Nanobody design against the phosphocarrier protein HPr

The target is HPr, a small protein that relays phosphoryl groups during bacterial sugar uptake.

Target sequence: MVKTEYEIRHEEGLHARPASDLCKEANRFKSSVTISKDGEDYDAKSVLMVLCMGAVKGDVIEIRAEGDDEKEALEAVIKSLDTE

The site spans the target's first strand and a helix near its C-terminus, mixing hydrophobic and charged side chains.

Starting nanobody sequence: QVQLVESGGGLVQAGGSLRLSCAVSGRASIHYNRGWFRQAPGKEREFVATINGLFDDTLYADSVKGRFTISRDTAKNMVFLQMNSLKIEDTALYYCAVGSRVSPTPEEDEAEYGYWGQGTQVTVSS

Computed backbone of the complex, before any changes:
Amino acid sequence: MVKTEYEIRHEEGLHARPASDLCKEANRFKSSVTISKDGEDYDAKSVLMVLCMGAVKGDVIEIRAEGDDEKEALEAVIKSLDTE
Amino acid sequence: QVQLVESGGGLVQAGGSLRLSCAVSGRASIHYNRGWFRQAPGKEREFVATINGLFDDTLYADSVKGRFTISRDTAKNMVFLQMNSLKIEDTALYYCAVGSRVSPTPEEDEAEYGYWGQGTQVTVSS
Repeated sequence: MVKTEYEIRHEEGLHARPASDLCKEANRFKSSVTISKDGEDYDAKSVLMVLCMGAVKGDVIEIRAEGDDEKEALEAVIKSLDTE
Repeated sequence: QVQLVESGGGLVQAGGSLRLSCAVSGRASIHYNRGWFRQAPGKEREFVATINGLFDDTLYADSVKGRFTISRDTAKNMVFLQMNSLKIEDTALYYCAVGSRVSPTPEEDEAEYGYWGQGTQVTVSS
């Protein structure tokens, strides 16, 4: 299991486009990918859960990946969040 | 603008210890690699230690393994180098460096580092 924190930098937060992109990247991997915000866990492979998380600019989230490709999954998710 | 400021250098007798600190300011991602490099008089700058920004994996030059420990405090955006069992050969100007991209591995190649400090002098006497 690997994990890291991430501060949301998107001006409009994790709205539909960044949420969809994040979910698409997470789904490329067999590992589970979980985001924690305010003590609640969200499945990064579900765009609806990512949107329900309601992350806004400045929020600090924790991203966890667990599985055989966990490092590749975490790297891809972080790079996706940095792109926008 | 990213700025790196090293501190903690000085004069120490062989067998002694020093702890170097590097304060990172500006917009450098916590996920970029952090490293220490050193340059002795008349020699090229060489890799000392690095810590990966995603997984905290470390890599050390063979000459310092078991004696030096790299660590960081992500909340304070600081990087540290604990140097134990110092040798005369460790005398050098020590540079803090920060990578320019997210990498899944610790990186020892200078070319992977886009931000550099001015250095802090470590002098080891017999």

Residues are numbered sequentially along each chain, not by an antibody scheme, and every replacement is in the nanobody. All structures and binding outcomes here are computed from models, not measured.

At the start, H31 in the nanobody's CDR1 loop lies against the target's strand. L54, F55 and D57 in CDR2, and V102 and P104 in CDR3, meet the helix. This is the first working design, and each candidate is built from and compared with the working design of the moment.

1. Judge F55L with D57G: does predicted binding drop? Yes, sharply, and the working design stays. F55 rests on target V2, K71 and L74, while D57 forms a salt bridge with target K71. The candidate has no reliable pose. Shrinking the ring and removing the charge could each contribute.

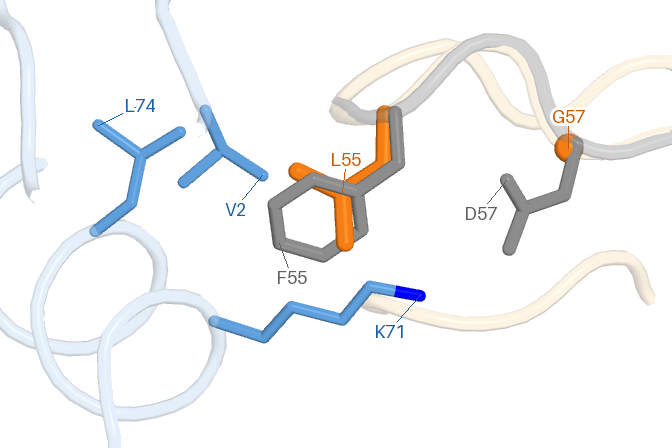
F55L and D57G laid onto the earlier pose by target V2, K71 and L74, with old side chains gray, new ones orange and target residues blue. Here and below, any dashes link polar atoms that lie close in one sampled model; the text follows the consensus of the predictions, so the two can differ.

2. Is the candidate with S29N and P104L predicted to bind more tightly than the working design? Yes, more tightly, and both replacements are carried forward. P104 touches only target E75, whereas leucine packs against target K71, E72 and E75 and hydrogen-bonds to E75 through its backbone. Leucine can cover the carbon stems of these charged residues and has the backbone NH that proline lacks. Position 29 in CDR1 makes no lasting contact either way, so P104L is the likelier cause, though it is not tested alone.

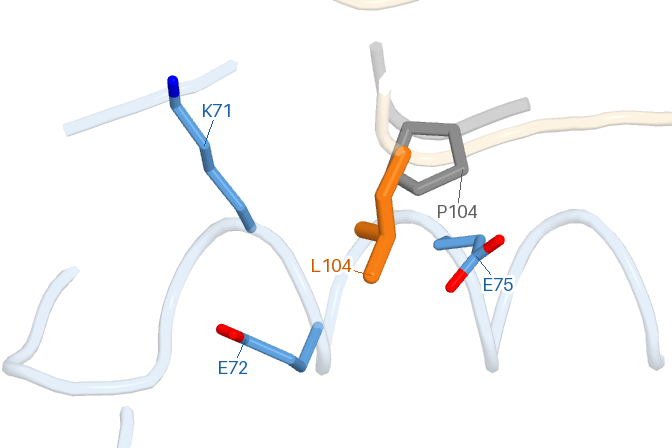
P104L beside target K71, E72 and E75.

3. Up, down or flat: predicted binding after A28M and F55E? Far down, so neither is kept. A28 in CDR1 lies against target R9, and F55 covers the patch around target V2 and L74. No dependable pose emerges, but a charged glutamate would plausibly suit that greasy patch poorly.

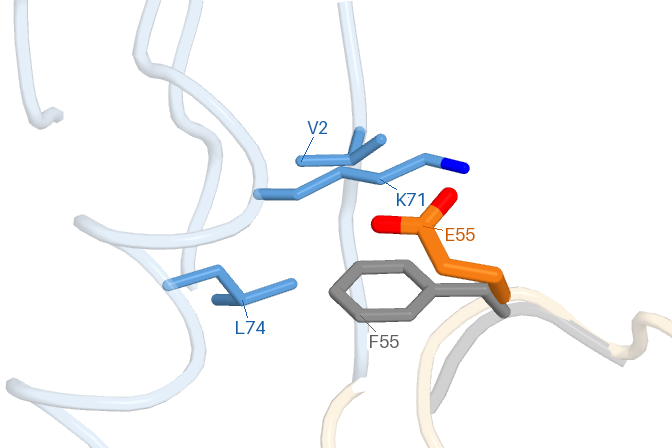
F55E laid onto the earlier pose near target V2, K71 and L74.

4. Consider V102M with S103N in CDR3: does the pair raise, lower or preserve modelled binding? It lowers it greatly and is dropped. Valine packs against target E75 and K79, methionine against target I78 and K79. Position 103 only grazes target E75 either way. A28 loses target R9 and L54 loses target T4, suggesting that the longer side chains disturb the wider fit.

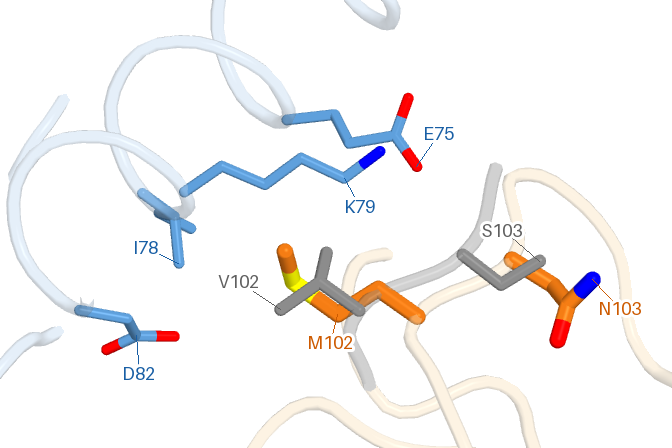
V102M and S103N with target E75, I78, K79 and D82.

5. Does R27Q with Y32S in CDR1 at least match the working design's predicted binding? No, it falls short and is set aside. R27 brushes target E7 and R9, and Y32 brushes target D82, while neither new residue holds a contact. N29 gains a hydrogen bond to target D82, but A28 loses target R9. These small changes offer no clear explanation.

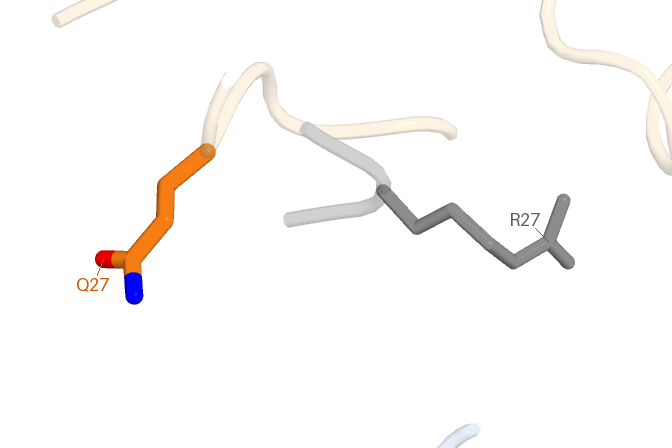
R27Q, with the old binder laid onto the new pose and no target residue near enough to draw.

6. Judge I30S with L104S: does computed binding drop? Yes, steeply, and the working design stands. Position 30 in CDR1 loses its faint touch on target E5. S104 hydrogen-bonds to target E75 but no longer covers target K71 and E72, and both H31 and L54 stop packing on target T4. Hydrogen bonds, including one gained from N29 to target D82, apparently cannot make up for the lost packing.

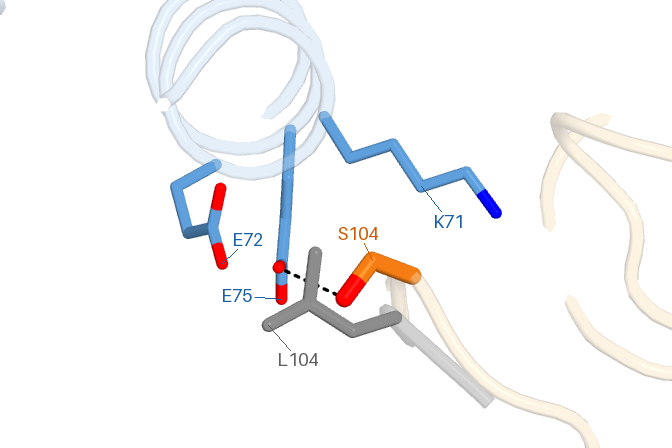
L104S beside target K71, E72 and E75.

7. Is the candidate with L54Y and L104T expected to bind more tightly than the working design? No, far less tightly, so it is discarded. L54 sits against target T4 and E75, and L104 spans target K71, E72 and E75. With no trustworthy pose, one can only infer that tyrosine is too bulky, threonine too short, or both.

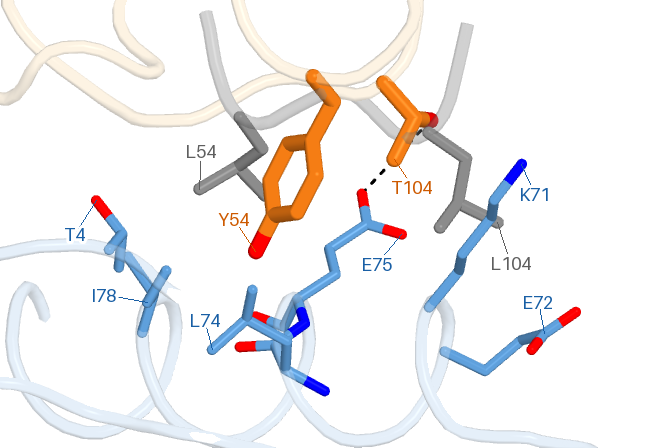
L54Y and L104T among target T4, K71, E72, L74, E75 and I78.

8. Up, down or flat: modelled binding after H31N and L104Y? Far down, and neither is retained. H31 hydrogen-bonds to target T4 and the E5 backbone, and packs against target T4, Y6 and I78. Asparagine bonds to the backbone of target E5 and E7 but packs only on Y6. The pose shifts, Y104 merely skims target I78 and K79, and F55 loses target V2. Either replacement could be unseating the nanobody.

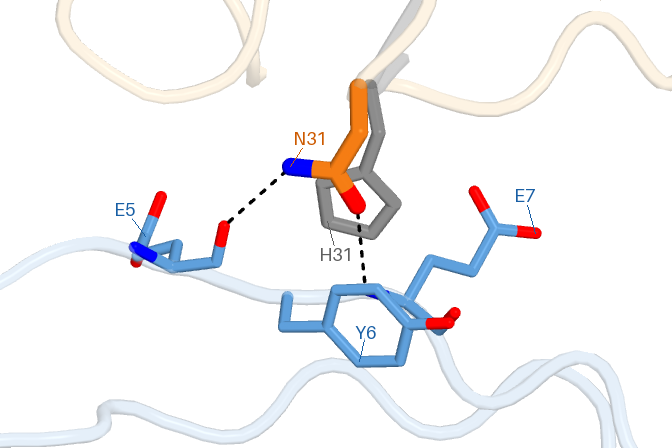
H31N near target E5, Y6 and E7, with the old binder laid onto the new pose.

9. Consider Y32W with L104Y: is predicted binding raised, lowered or preserved? It is lowered heavily, leaving the working design unchanged. Y32 only grazes target D82, whereas L104 fits closely against the helix. No convincing pose is found. A second loss with Y104 hints that its ring fits badly, though it is never tried alone.

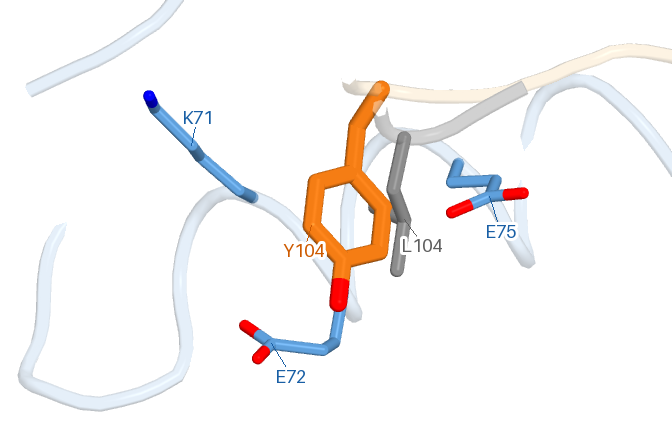
L104Y beside target K71, E72 and E75.

10. Does R27L with Y32L at least equal the working design's predicted binding? Yes, it surpasses it, and both replacements are carried forward. The light touches of R27 on target E7 and R9 and of Y32 on target D82 disappear, and neither leucine makes a stable contact. N29 gains a hydrogen bond to target D82, L54 trades target T4 for I78, and A28 leaves target R9. Candidate 5 shares most of these changes, so contacts do not explain the gain. The leucines may influence the loop's shape.

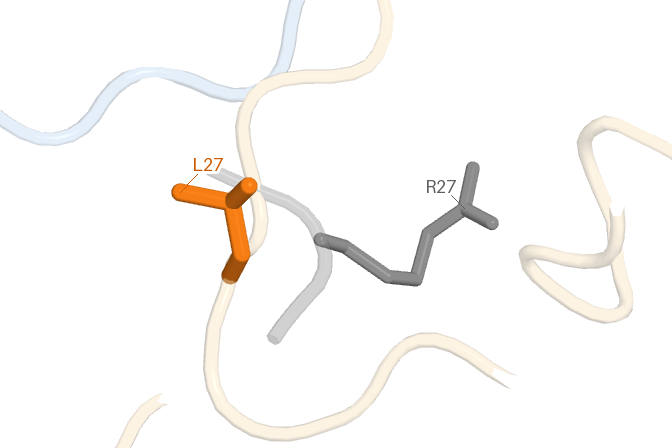
R27L, with the old binder laid onto the new pose and no target residue within drawing range.

11. Judge F55E with L104I: does predicted binding drop? Yes, by a lot, and the pair is rejected. The model finds no secure pose. Glutamate again replaces the ring covering target V2 and L74, while isoleucine, branching nearer the backbone, may not reproduce leucine's fit on target K71, E72 and E75.

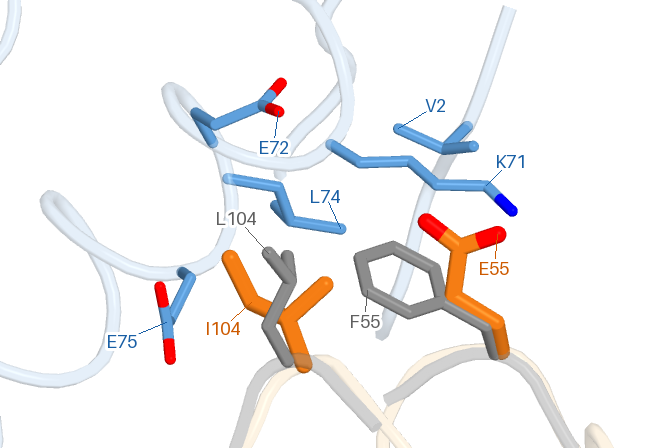
L104I and F55E laid onto the earlier pose by target V2, K71, E72, L74 and E75.

12. Is the candidate with N29W and V102Y modelled to bind more tightly than the working design? No, much less tightly, and it goes no further. N29 hydrogen-bonds to target D82, and V102 now nestles against target I78 and K79. The pose becomes uncertain, perhaps because large rings crowd spots that suit small side chains.

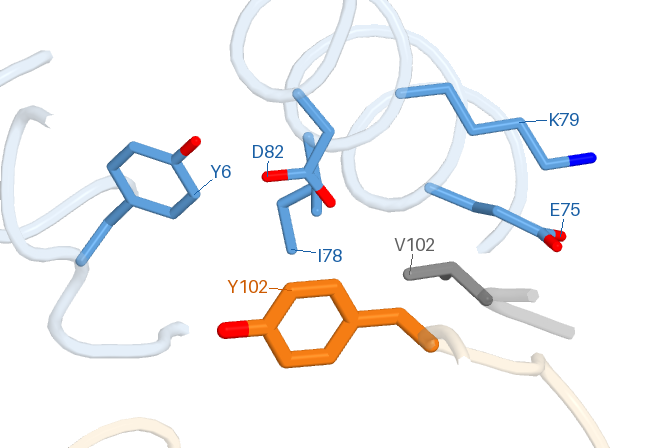
V102Y with target Y6, E75, I78, K79 and D82.

13. Up, down or flat: expected binding after L54W and F55W? Far down, so the working design stays. L54 packs against target E75 and I78, and F55 against target V2, K71 and L74. The candidate has no reliable pose. Two adjacent tryptophans remain hydrophobic but may be too large here.

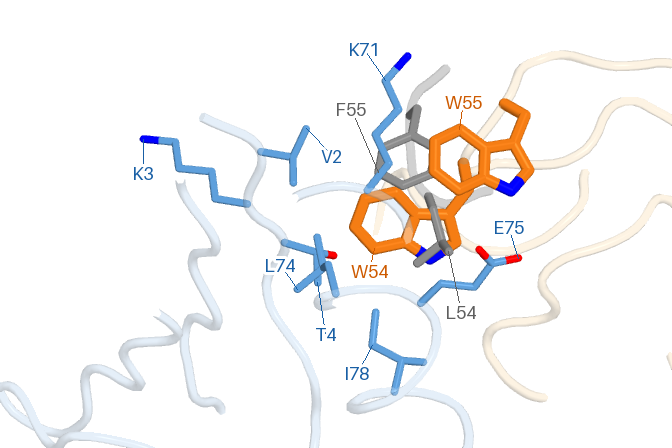
L54W and F55W near target V2, T4, K71, L74, E75 and I78.

14. Consider N33D with L104S: does the pair raise, lower or preserve computed binding? It lowers it and is not kept. Position 33 in CDR1 makes no lasting contact either way. As in candidate 6, serine hydrogen-bonds to target E75 but gives up target K71 and E72, the likeliest source of the loss.

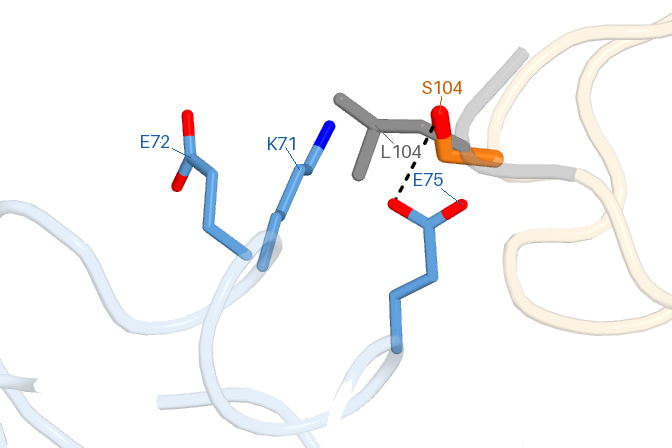
L104S against target K71, E72 and E75.

15. Does I30T with V102T at least match the working design's predicted binding? No, it falls far short and is dropped. I30 just reaches target E5, while V102 packs against target I78 and K79. No credible pose results. Threonine resembles valine in shape, so its hydroxyl may be unwelcome there, though I30T could also be responsible.

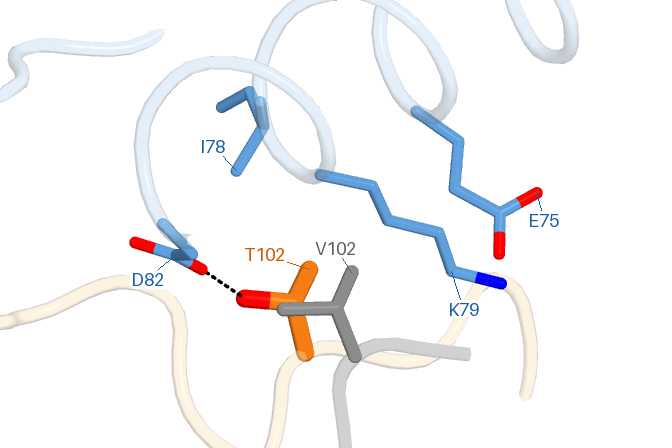
V102T with target E75, I78, K79 and D82.

16. Judge N29H with L54K: does modelled binding drop? Yes, severely, and neither is adopted. N29 bonds to target D82, and L54 lies on target E75 and I78. Lysine might seem a partner for E75, yet no dependable pose forms. Its charge may suit I78 poorly, or histidine may disrupt the bond to D82.

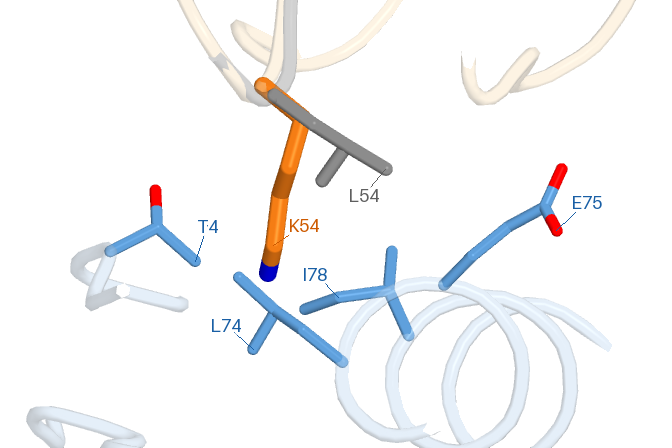
L54K laid onto the earlier pose by target T4, L74, E75 and I78.

17. Is the candidate with F55Y and L104F predicted to bind more tightly than the working design? No, far less tightly, and the working design stands. Tyrosine adds a hydroxyl to the ring facing target V2 and L74, and phenylalanine adds bulk over target K71, E72 and E75. Without a settled pose, the blame cannot be divided.

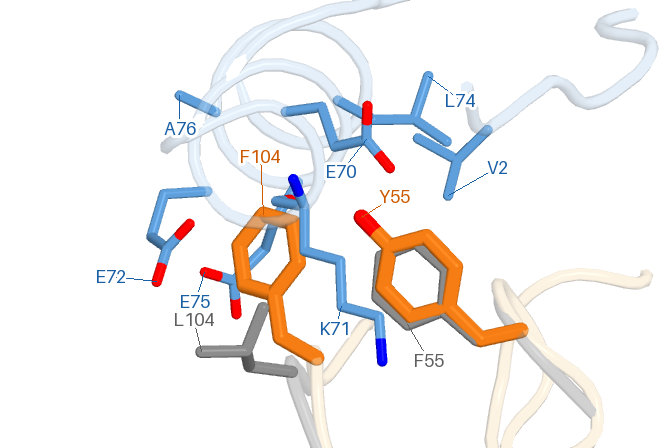
L104F and F55Y laid onto the earlier pose near target V2, K71, E72, L74 and E75.

The best design overall is candidate 10, carrying R27L, S29N, Y32L and P104L. It is predicted to bind far better than the start, with moderate confidence in its interface.

Final nanobody sequence: QVQLVESGGGLVQAGGSLRLSCAVSGLANIHLNRGWFRQAPGKEREFVATINGLFDDTLYADSVKGRFTISRDTAKNMVFLQMNSLKIEDTALYYCAVGSRVSLTPEEDEAEYGYWGQGTQVTVSS

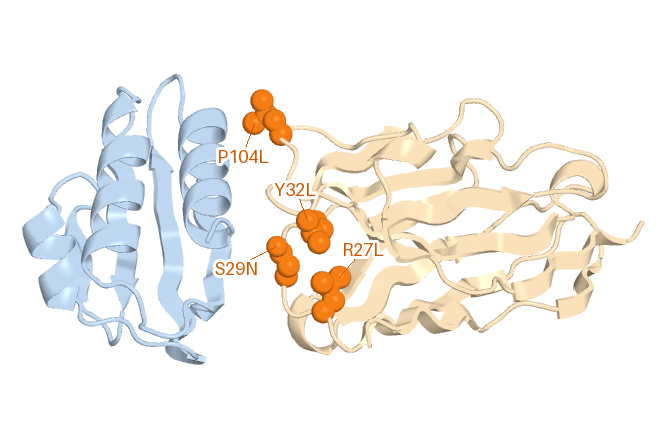
The final complex, target pale blue and nanobody pale orange, with side chains that differ from the start as orange spheres.

What does HPr want from a binder? The predictions favor close, mostly hydrophobic packing: leucine at 104 across target K71, E72 and E75, phenylalanine at 55 on target V2, K71 and L74, leucine at 54 on target E75 and I78, and compact valine at 102 on target I78 and K79. Histidine at 31 supplies both packing and hydrogen bonds along the target's strand, and asparagine at 29 reaches target D82. Leucines at 27 and 32 are favored together, without direct contact.

Replacements always come in pairs, so single-position lessons remain inferences. Still, the predictions argue against larger rings, charges or small polar side chains at 54, 55, 102 and 104, and against trading broad packing for a hydrogen bond.